# Mutating a nanobody against an electron transfer flavoprotein alpha/FixB family protein

The target was a Pseudomonadota protein of the electron transfer flavoprotein subunit alpha/FixB family, possibly a single domain of it. The site spanned helices, neighbouring strands and a short loop, and mixed hydrophobic surface with charged side chains.

Target sequence: MTDRKNILMVAAEKQAEALRMASGLTLLDDAVRIVAWGKLPDEPAVAEQMEALAFAEVPLDELEASSSGMGVLARQIIDNDVVFIV

Starting nanobody (VHH): QVQLQESGGGLVQPGGSLRLSCAASGFLFAHHEMSWVRQAPGEGREWVSYITLKGKRKYYADSVKGRFTIARDNVKNTLYLLMDSLKSDDTAVYYCARNFGPPNYYNDLEYMDVWGQGTQVTVSS

The two are predicted to dock like this:
Amino acid sequence: MTDRKNILMVAAEKQAEALRMASGLTLLDDAVRIVAWGKLPDEPAVAEQMEALAFAEVPLDELEASSSGMGVLARQIIDNDVVFIV
Amino acid sequence: QVQLQESGGGLVQPGGSLRLSCAASGFLFAHHEMSWVRQAPGEGREWVSYITLKGKRKYYADSVKGRFTIARDNVKNTLYLLMDSLKSDDTAVYYCARNFGPPNYYNDLEYMDVWGQGTQVTVSS
Repeated sequence: MTDRKNILMVAAEKQAEALRMASGLTLLDDAVRIVAWGKLPDEPAVAEQMEALAFAEVPLDELEASSSGMGVLARQIIDNDVVFIV
Repeated sequence: QVQLQESGGGLVQPGGSLRLSCAASGFLFAHHEMSWVRQAPGEGREWVSYITLKGKRKYYADSVKGRFTIARDNVKNTLYLLMDSLKSDDTAVYYCARNFGPPNYYNDLEYMDVWGQGTQVTVSS
């Protein structure tokens, strides 16, 4: 029996660090996905991390700082087993 | 400004083939799982197929397995559905949709947050 967890990484304040943490979590047999609060920085290091995460099949959504983005975030928090907020 | 636009529908004879396309814009297409969903006349929406970011996993409804193929081109931000051996039961409006829930919700319509306008596929003798 596979005991796979759904992990949500919320990239709020330390977005680059959140992406790095998510990358580390992909070494486990758990399903990792990322929501970023707002747009991720337009920097080469962030772009490199995003490319590595896409290769590892880690979904990433940039949420609006609005009521609609908060609604999506709330749904994601409820539907995942483990939530990190960074 | 997040948009999905389907194309490629039409009228086809039973046993025929069609290729549907879905152009995505306004979001990180390469970072989202995607689905095809269809709605036959007078019926509810039925999930058809799902694909992960790089296509490492592809899932199909039992009714289309072996006949339909989902694919994506992350450079062109385009999702595809290749439909072979079409039957009259495949007549429907076909939608592409963006998934947002965990992988175990891959076929749950409530976990699809962006929808296209649909393209009509009609299979008739």

All structures and binding outcomes here were computed, not measured. Numbering runs sequentially along each chain, without an antibody scheme. A script chose the mutations, always in the binder, and each mutant was compared with the best design so far, the baseline.

## p.His32Phe/p.Pro103Tyr

His32 in CDR1 hydrogen-bonded to the backbone of target Leu60 and lay against Asp61, while Pro103 in CDR3 touched target Ala31. From what the model said, the pair likely had little effect on binding, so the baseline stayed.

Phe32 lost the hydrogen bond, and Tyr103 additionally reached target Arg4 and Asn6. A loss and a gain may have cancelled, or neither mattered much.

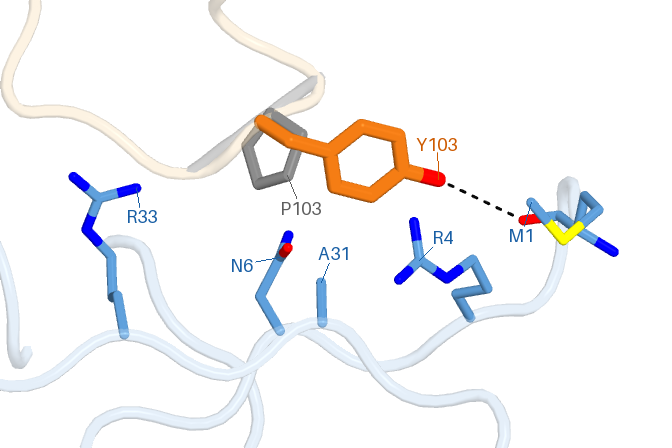
The p.Pro103Tyr site near target Arg4, Asn6 and Ala31, with the old side chain gray, the new one orange and target residues blue. These views use one predicted model apiece and draw its polar contacts as dashes; a bond that most other predictions lack is treated as absent in the text.

## p.His31Val/p.Phe100Tyr

His31 in CDR1 rested on target Met50, Ala54 and Leu60, pairing backbones with Leu60. Phe100 in CDR3 leaned on target Arg75, its backbone bonded to Arg33 and Gln76. The predicted verdict was greatly reduced binding.

The mutant could not be placed reliably. A short, branched valine may have covered the hydrophobic patch poorly, though the tyrosine hydroxyl could also have been responsible.

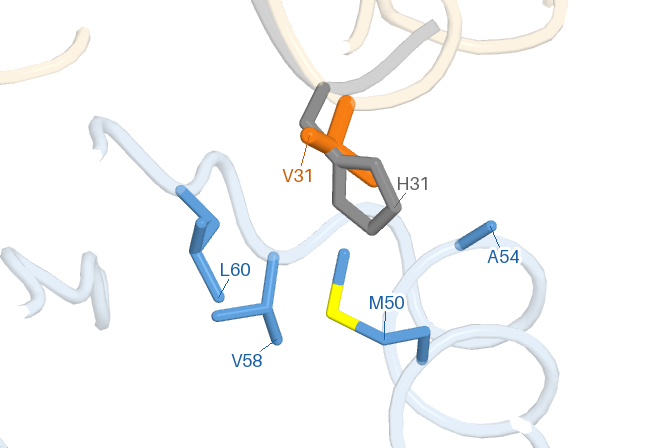
The p.His31Val site with target Met50, Ala54, Val58 and Leu60.

## p.Pro103Ala/p.Asn104Asp

In CDR3, Pro103 touched target Ala31 and Asn104 hydrogen-bonded to target Asn6. This pair tended to leave predicted binding alone and was not kept.

Ala103 only grazed target Arg33, and Asp104 only brushed target Arg4 and Asn6, suggesting that the original contacts contributed little.

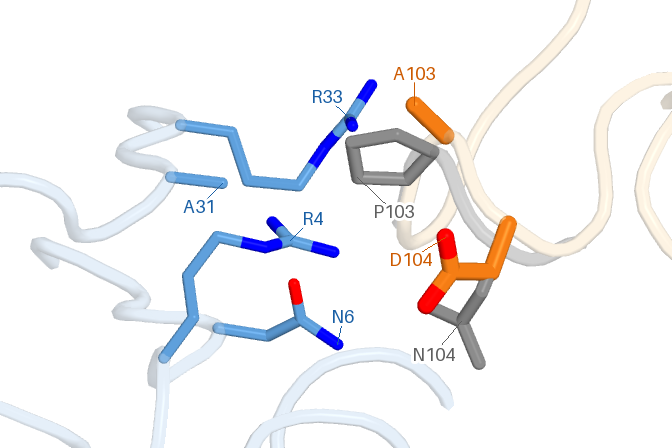
The p.Pro103Ala/p.Asn104Asp pair with target Arg4, Asn6, Ala31 and Arg33.

## p.His31Phe/p.Lys56Arg

His31 sat on the target's Met50, Ala54 and Leu60 patch. Lys56 in CDR2 bonded to the backbone of target Phe55 and contacted Glu57. According to the model, the pair likely enhanced binding, and it became the baseline.

Phe31 kept the backbone pairing and also reached target Leu53, while Arg56 still engaged target Phe55 and Glu57. A nonpolar ring plausibly suited this greasy patch better than imidazole, although neither mutation was tested alone.

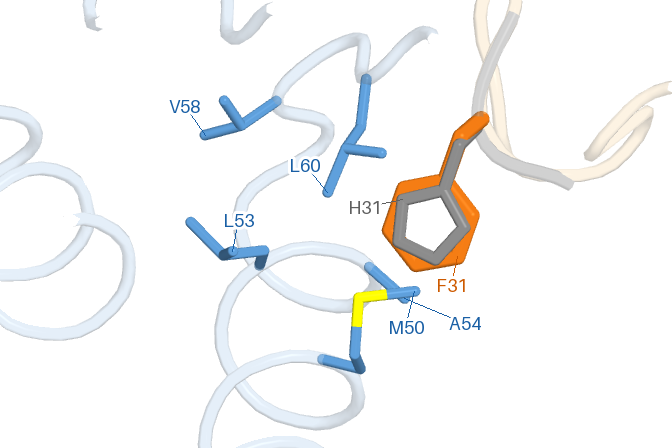
The p.His31Phe site with target Met50, Leu53, Ala54 and Leu60.

## p.Ala30Arg/p.Leu53Pro

Ala30 in CDR1 had no lasting contact, and binder Leu53 in CDR2 lay along target Glu57, Val58 and Pro59. The computed verdict was improved binding, and both mutations were carried forward.

Arg30 formed a salt bridge with target Glu51. Pro53 touched only target Glu57, but the backbones of binder Gly55 and Arg56 gained hydrogen bonds to that glutamate. The new charge pair, a loop stiffened by proline, or both may have helped.

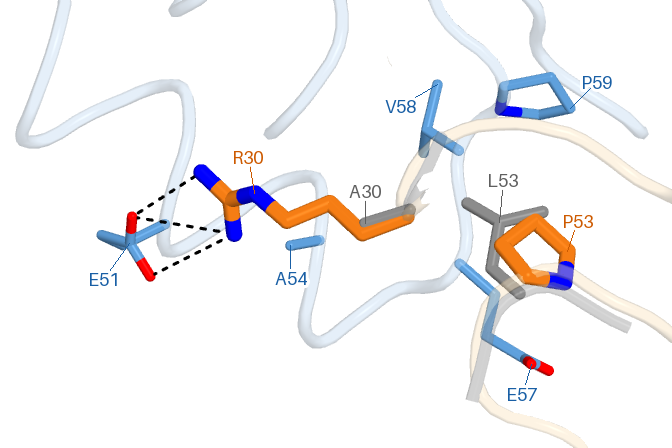
The p.Ala30Arg/p.Leu53Pro pair with target Glu51, Glu57, Val58 and Pro59.

## p.Pro53Gly/p.Gly101Ser

Pro53 rested against target Glu57, and the backbone of Gly101 in CDR3 bonded to target Arg33. These mutations tended to worsen predicted binding sharply.

Gly53 hardly reached the glutamate, whereas Ser101 kept its backbone bond. Glycine may have loosened CDR2, and a side chain at position 101 may have strained CDR3.

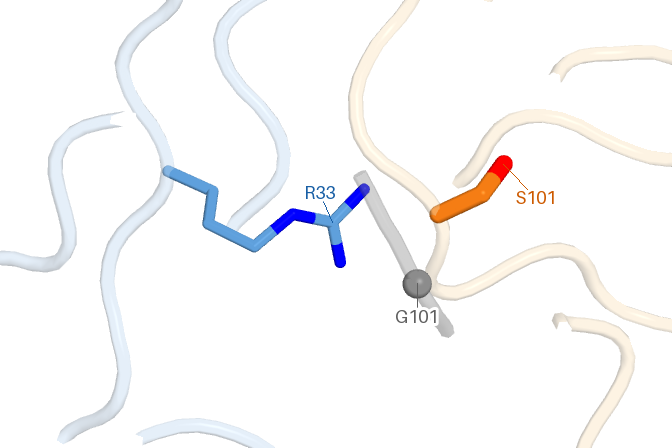
The p.Gly101Ser site beside target Arg33.

## p.Gly101Glu/p.Pro102Ser

Gly101 held target Arg33 through its backbone, and Pro102 sat against target Asn6 and Asp79. By the model's account, this pair likely diminished binding greatly.

No dependable pose emerged. Glycine allows unusual backbone angles and proline restricts them, so replacing both could have reshaped the loop.

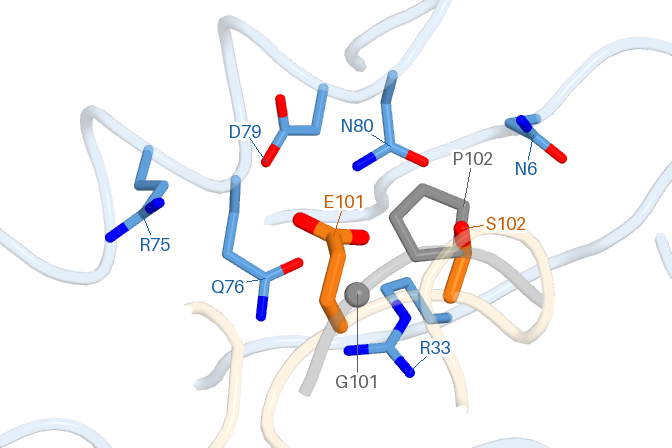
The p.Gly101Glu/p.Pro102Ser pair with target Asn6, Arg33, Gln76 and Asp79.

## p.Phe31Leu/p.Glu33Trp

Phe31 covered the target's hydrophobic patch, while Glu33 in CDR1 made a salt bridge with target Arg33 and touched Pro59. The modelled verdict was much weaker binding.

The pose was too uncertain to read contacts from. Leucine may have underfilled the patch, or tryptophan may have been too bulky for its place.

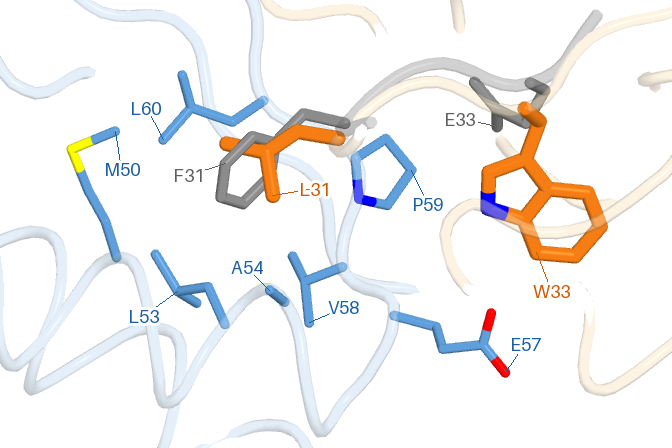
The p.Phe31Leu/p.Glu33Trp pair with target Met50, Leu53, Pro59 and Leu60.

## p.Leu28Phe/p.Glu33Tyr

Leu28 in CDR1 touched target Glu62, and Glu33 engaged target Arg33 and Pro59. The two aromatics tended to worsen predicted binding.

Phe28 added target Met50 and Leu60, while Tyr33 kept Pro59 without the salt bridge. Binder Gly55 and Arg56 lost their backbone bonds to target Glu57, so the polar losses may have outweighed the extra packing.

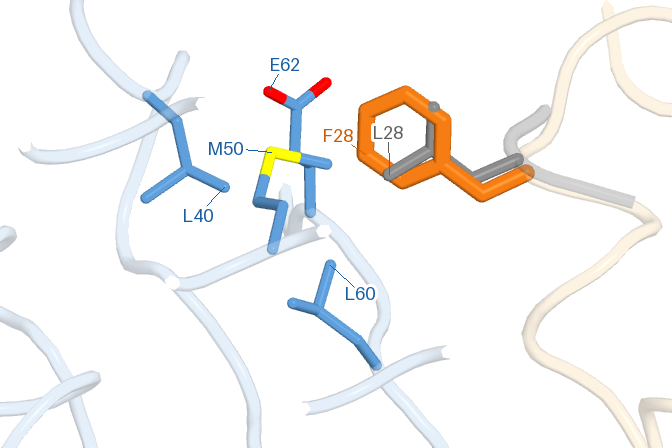
The p.Leu28Phe site with target Leu40, Met50, Leu60 and Glu62.

## p.Lys54Ala/p.Asn104Gln

Lys54 in CDR2 lay across target Ala54, Phe55 and Glu57, with a backbone bond to Glu57. Asn104 by now only brushed target Asn6. From what the model said, the pair likely enhanced binding, and it became the baseline.

Binder Ala54 retained just the Glu57 contacts, and Gln104 remained marginal. The contacts did not explain the gain, though alanine might have spared the cost of confining a long, charged side chain.

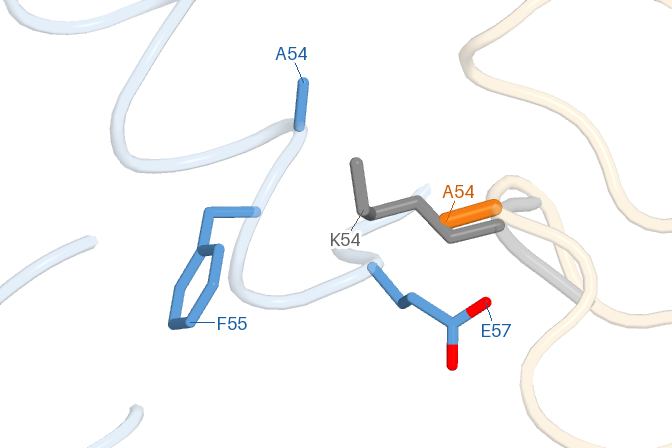
The p.Lys54Ala site with target Ala54, Phe55 and Glu57.

## p.Thr52Phe/p.Gln104Leu

Thr52 in CDR2 hydrogen-bonded to target Glu57, and Gln104 scarcely met target Asn6. The predicted verdict was reduced binding.

Leu104 spread over target Arg4, Lys5, Asn6 and Ala31. Phe52 touched target Glu57 without a hydrogen bond, binder Arg56 lost its salt bridge to that residue, and Phe100 lost its hold on target Arg33 and Arg75. Those losses probably counted for more than the added surface.

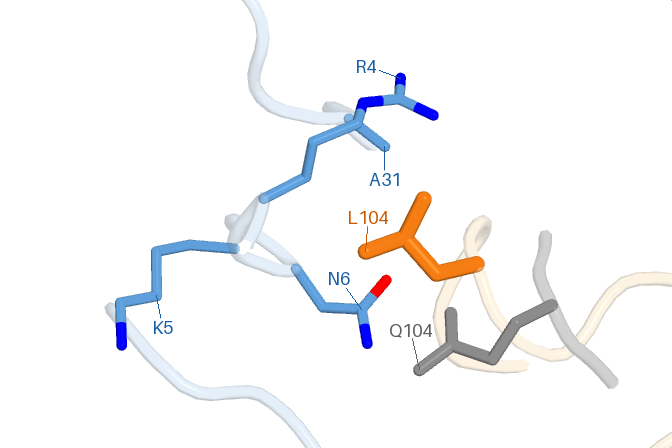
The p.Gln104Leu site with target Arg4, Lys5, Asn6 and Ala31.

## p.Phe31His/p.Pro53Leu

Phe31, on the target's hydrophobic patch, and Pro53, against target Glu57, both reverted to their starting residues. The combination tended to worsen modelled binding severely.

His31 no longer reached target Leu53. Binder Leu53 regained target Val58 and Pro59, but Gly55 lost its bond to target Glu57. This suggested that Phe31, Pro53 or both had contributed to the earlier gains.

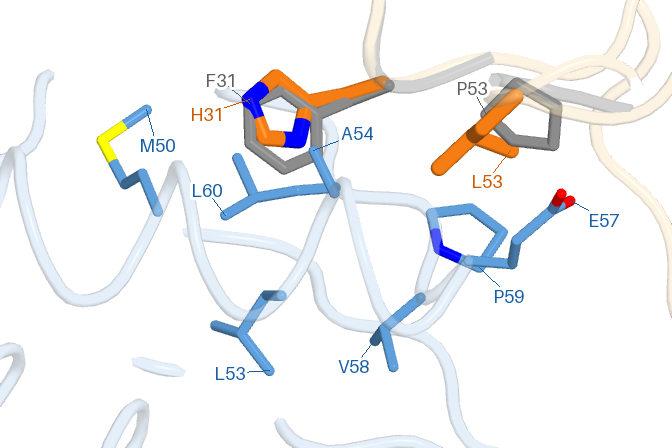
The p.Phe31His/p.Pro53Leu pair with target Met50, Leu53, Glu57, Pro59 and Leu60.

## p.Thr52Asn/p.Glu110Asp

Thr52 bonded to target Glu57, and the backbone of Glu110 in CDR3 bonded to target Arg75. The model indicated that these mutations likely diminished binding.

Asn52 kept a hydrogen bond to the glutamate, but binder Ala54 and Gly55 lost theirs, and Asp110 only skimmed target Arg75. Asparagine may have supplied the donor while disturbing the loop, though the CDR3 loss could also have mattered.

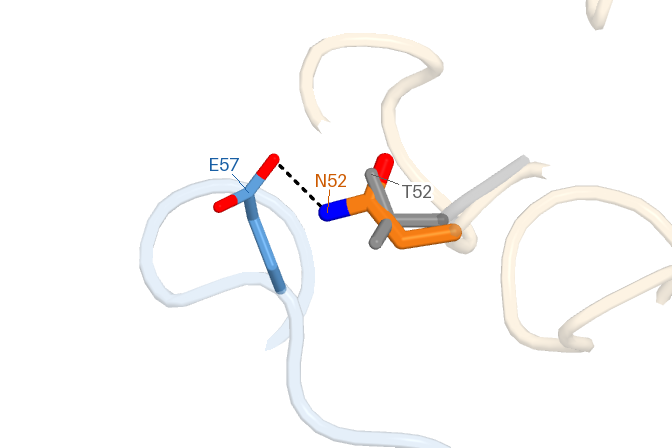
The p.Thr52Asn site beside target Glu57.

## p.Glu33Leu/p.Phe100Ser

Glu33 engaged target Arg33 and Pro59. Phe100 lay on target Arg75, with backbone bonds to Arg33 and Gln76. The computed verdict was roughly unchanged binding, so the baseline stayed.

Leu33 made no persistent contact, while Ser100 kept only the backbone bonds. Unless the mutations offset each other, both the salt bridge and the aromatic ring appeared dispensable.

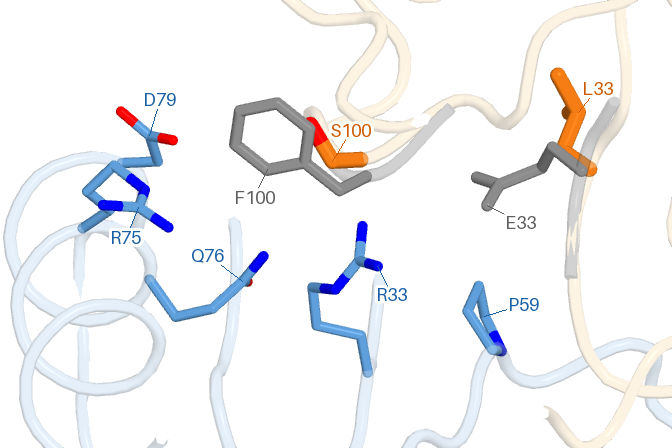
The p.Glu33Leu/p.Phe100Ser pair with target Arg33, Pro59, Arg75 and Gln76.

## p.Leu28His/p.Pro102Tyr

Leu28 touched target Glu62, and Pro102 met target Asn6 and Asp79. This pair tended to weaken predicted binding greatly.

His28 hydrogen-bonded to target Glu62, and Tyr102 to target Asn80 and the Ile7 backbone. However, binder Pro103 left target Ala31, and Arg56 lost its backbone bond to target Glu57. Fitting tyrosine in place of proline may have shifted the loops.

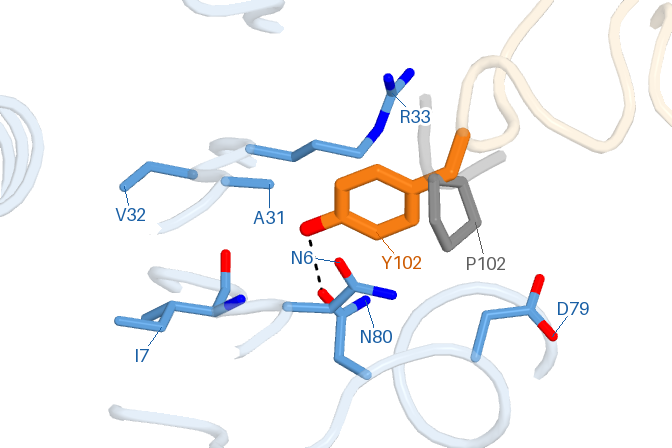
The p.Pro102Tyr site with target Asn6, Ile7, Ala31, Arg33 and Asn80.

## p.Phe31Met/p.Gly101Gln

Phe31 covered target Met50, Leu53, Ala54 and Leu60, and Gly101 bonded to target Arg33. Going by the model, the pair likely diminished binding by a wide margin.

Both new residues kept those contacts. Gln101 also bonded to target Asp79, which lost its hydrogen bond to binder Tyr111. The contacts hardly explained so large a drop, but a need for glycine would fit serine, glutamate and glutamine alike.

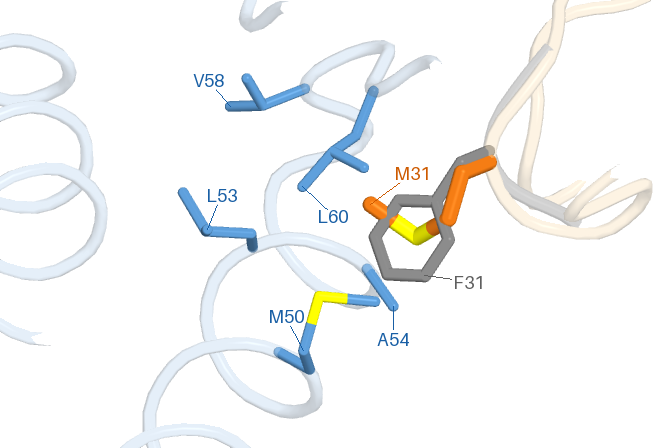
The p.Phe31Met site with target Met50, Leu53, Ala54 and Leu60.

## p.Thr52Asp/p.Gly55Leu

Thr52 and the backbone of Gly55 both hydrogen-bonded to target Glu57. The predicted verdict was far weaker binding.

The model found no trustworthy placement. Aspartate could have repelled the glutamate, and leucine could have distorted the CDR2 turn.

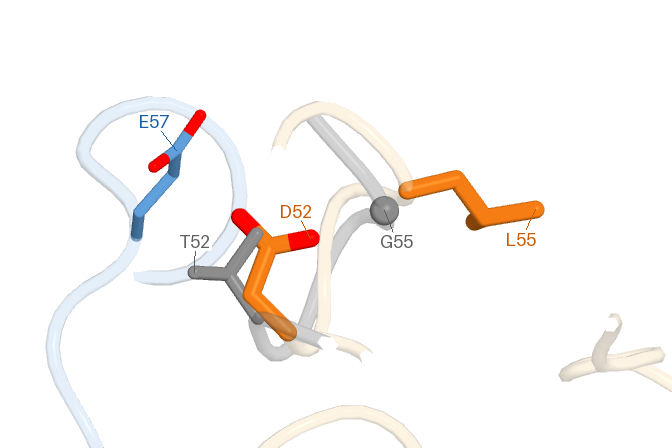
The p.Thr52Asp/p.Gly55Leu pair beside target Glu57.

## p.Leu28Trp/p.Glu33Asp

Leu28 lay against target Glu62, and Glu33 reached target Arg33 and Pro59. Together the mutations tended to worsen computed binding steeply.

Trp28 added target Leu40, Met50 and Leu60, while Asp33 had no stable partner. Since losing the salt bridge had been tolerated with Leu33, a stranded charge or the bulk of tryptophan seemed a likelier cause.

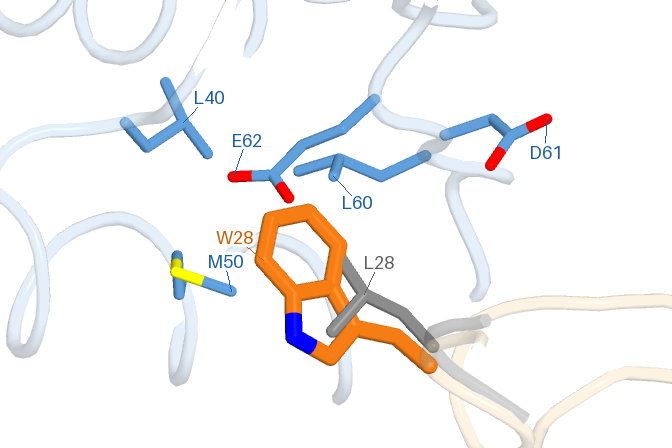
The p.Leu28Trp site with target Leu40, Met50, Leu60 and Glu62.

## p.Glu33Trp/p.Ala54Asn

Glu33 contacted target Arg33 and Pro59, and binder Ala54 touched target Glu57 and bonded to it through its backbone. From what the model said, this pair likely reduced binding greatly.

Trp33 pressed against target Glu57 and Pro59, and Asn54 hydrogen-bonded to Glu57. Binder Gly55 and Arg56 lost their backbone bonds to that glutamate, and Arg56 also released target Phe55. As with tyrosine, a large ring at position 33 may have crowded CDR2.

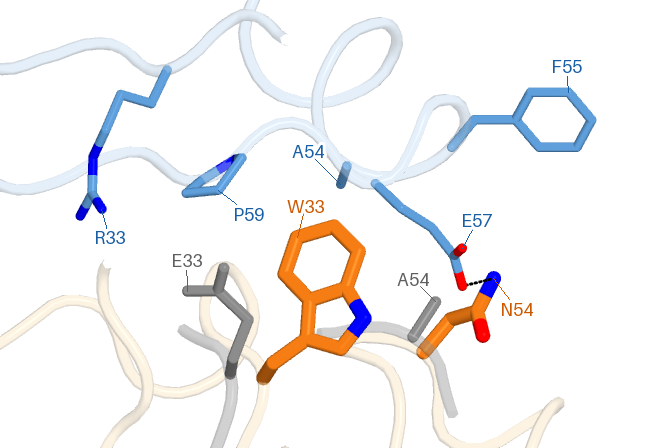
The p.Glu33Trp/p.Ala54Asn pair with target Arg33, Phe55, Glu57 and Pro59.

## The final design

The best design carried p.Ala30Arg/p.His31Phe/p.Leu53Pro/p.Lys54Ala/p.Lys56Arg/p.Asn104Gln. It was predicted to bind far better than the start, with a confidently modelled interface.

Final sequence: QVQLQESGGGLVQPGGSLRLSCAASGFLFRFHEMSWVRQAPGEGREWVSYITPAGRRKYYADSVKGRFTIARDNVKNTLYLLMDSLKSDDTAVYYCARNFGPPQYYNDLEYMDVWGQGTQVTVSS

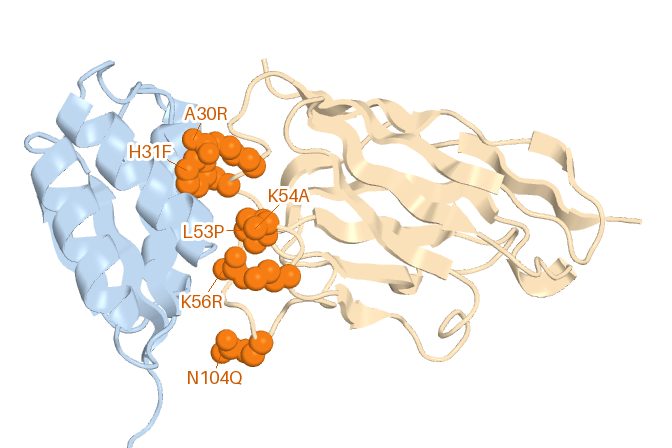
The final complex, with the target pale blue, the binder pale orange and side chains differing from the start as orange spheres.

## What this target wanted from a binder

In CDR1, the predictions favored phenylalanine at position 31 over target Met50, Leu53, Ala54 and Leu60, with arginine at 30 facing target Glu51. In CDR2, they favored a compact turn around target Glu57: a small hydroxyl at 52, then proline, alanine and glycine, and arginine at 56. Mutations always came in pairs, so these individual preferences remained inferences.

In CDR3, the predictions favored keeping Gly101 and Pro102, along with the backbone bonds to target Arg33 and Gln76. Binder Arg98 and Tyr111 engaged target Asp61 and Asp79, respectively, but were never varied. Positions 103 and 104 looked tolerant, and position 100 accepted serine in one pairing.

The predictions argued against rings at binder positions 28 and 33, any tested replacement of Thr52 or Gly101, and changes that loosened the hold on target Glu57. Extra contacts from bulky side chains repeatedly accompanied weaker predicted binding, so the safer choice was to preserve loop shape and backbone hydrogen bonds.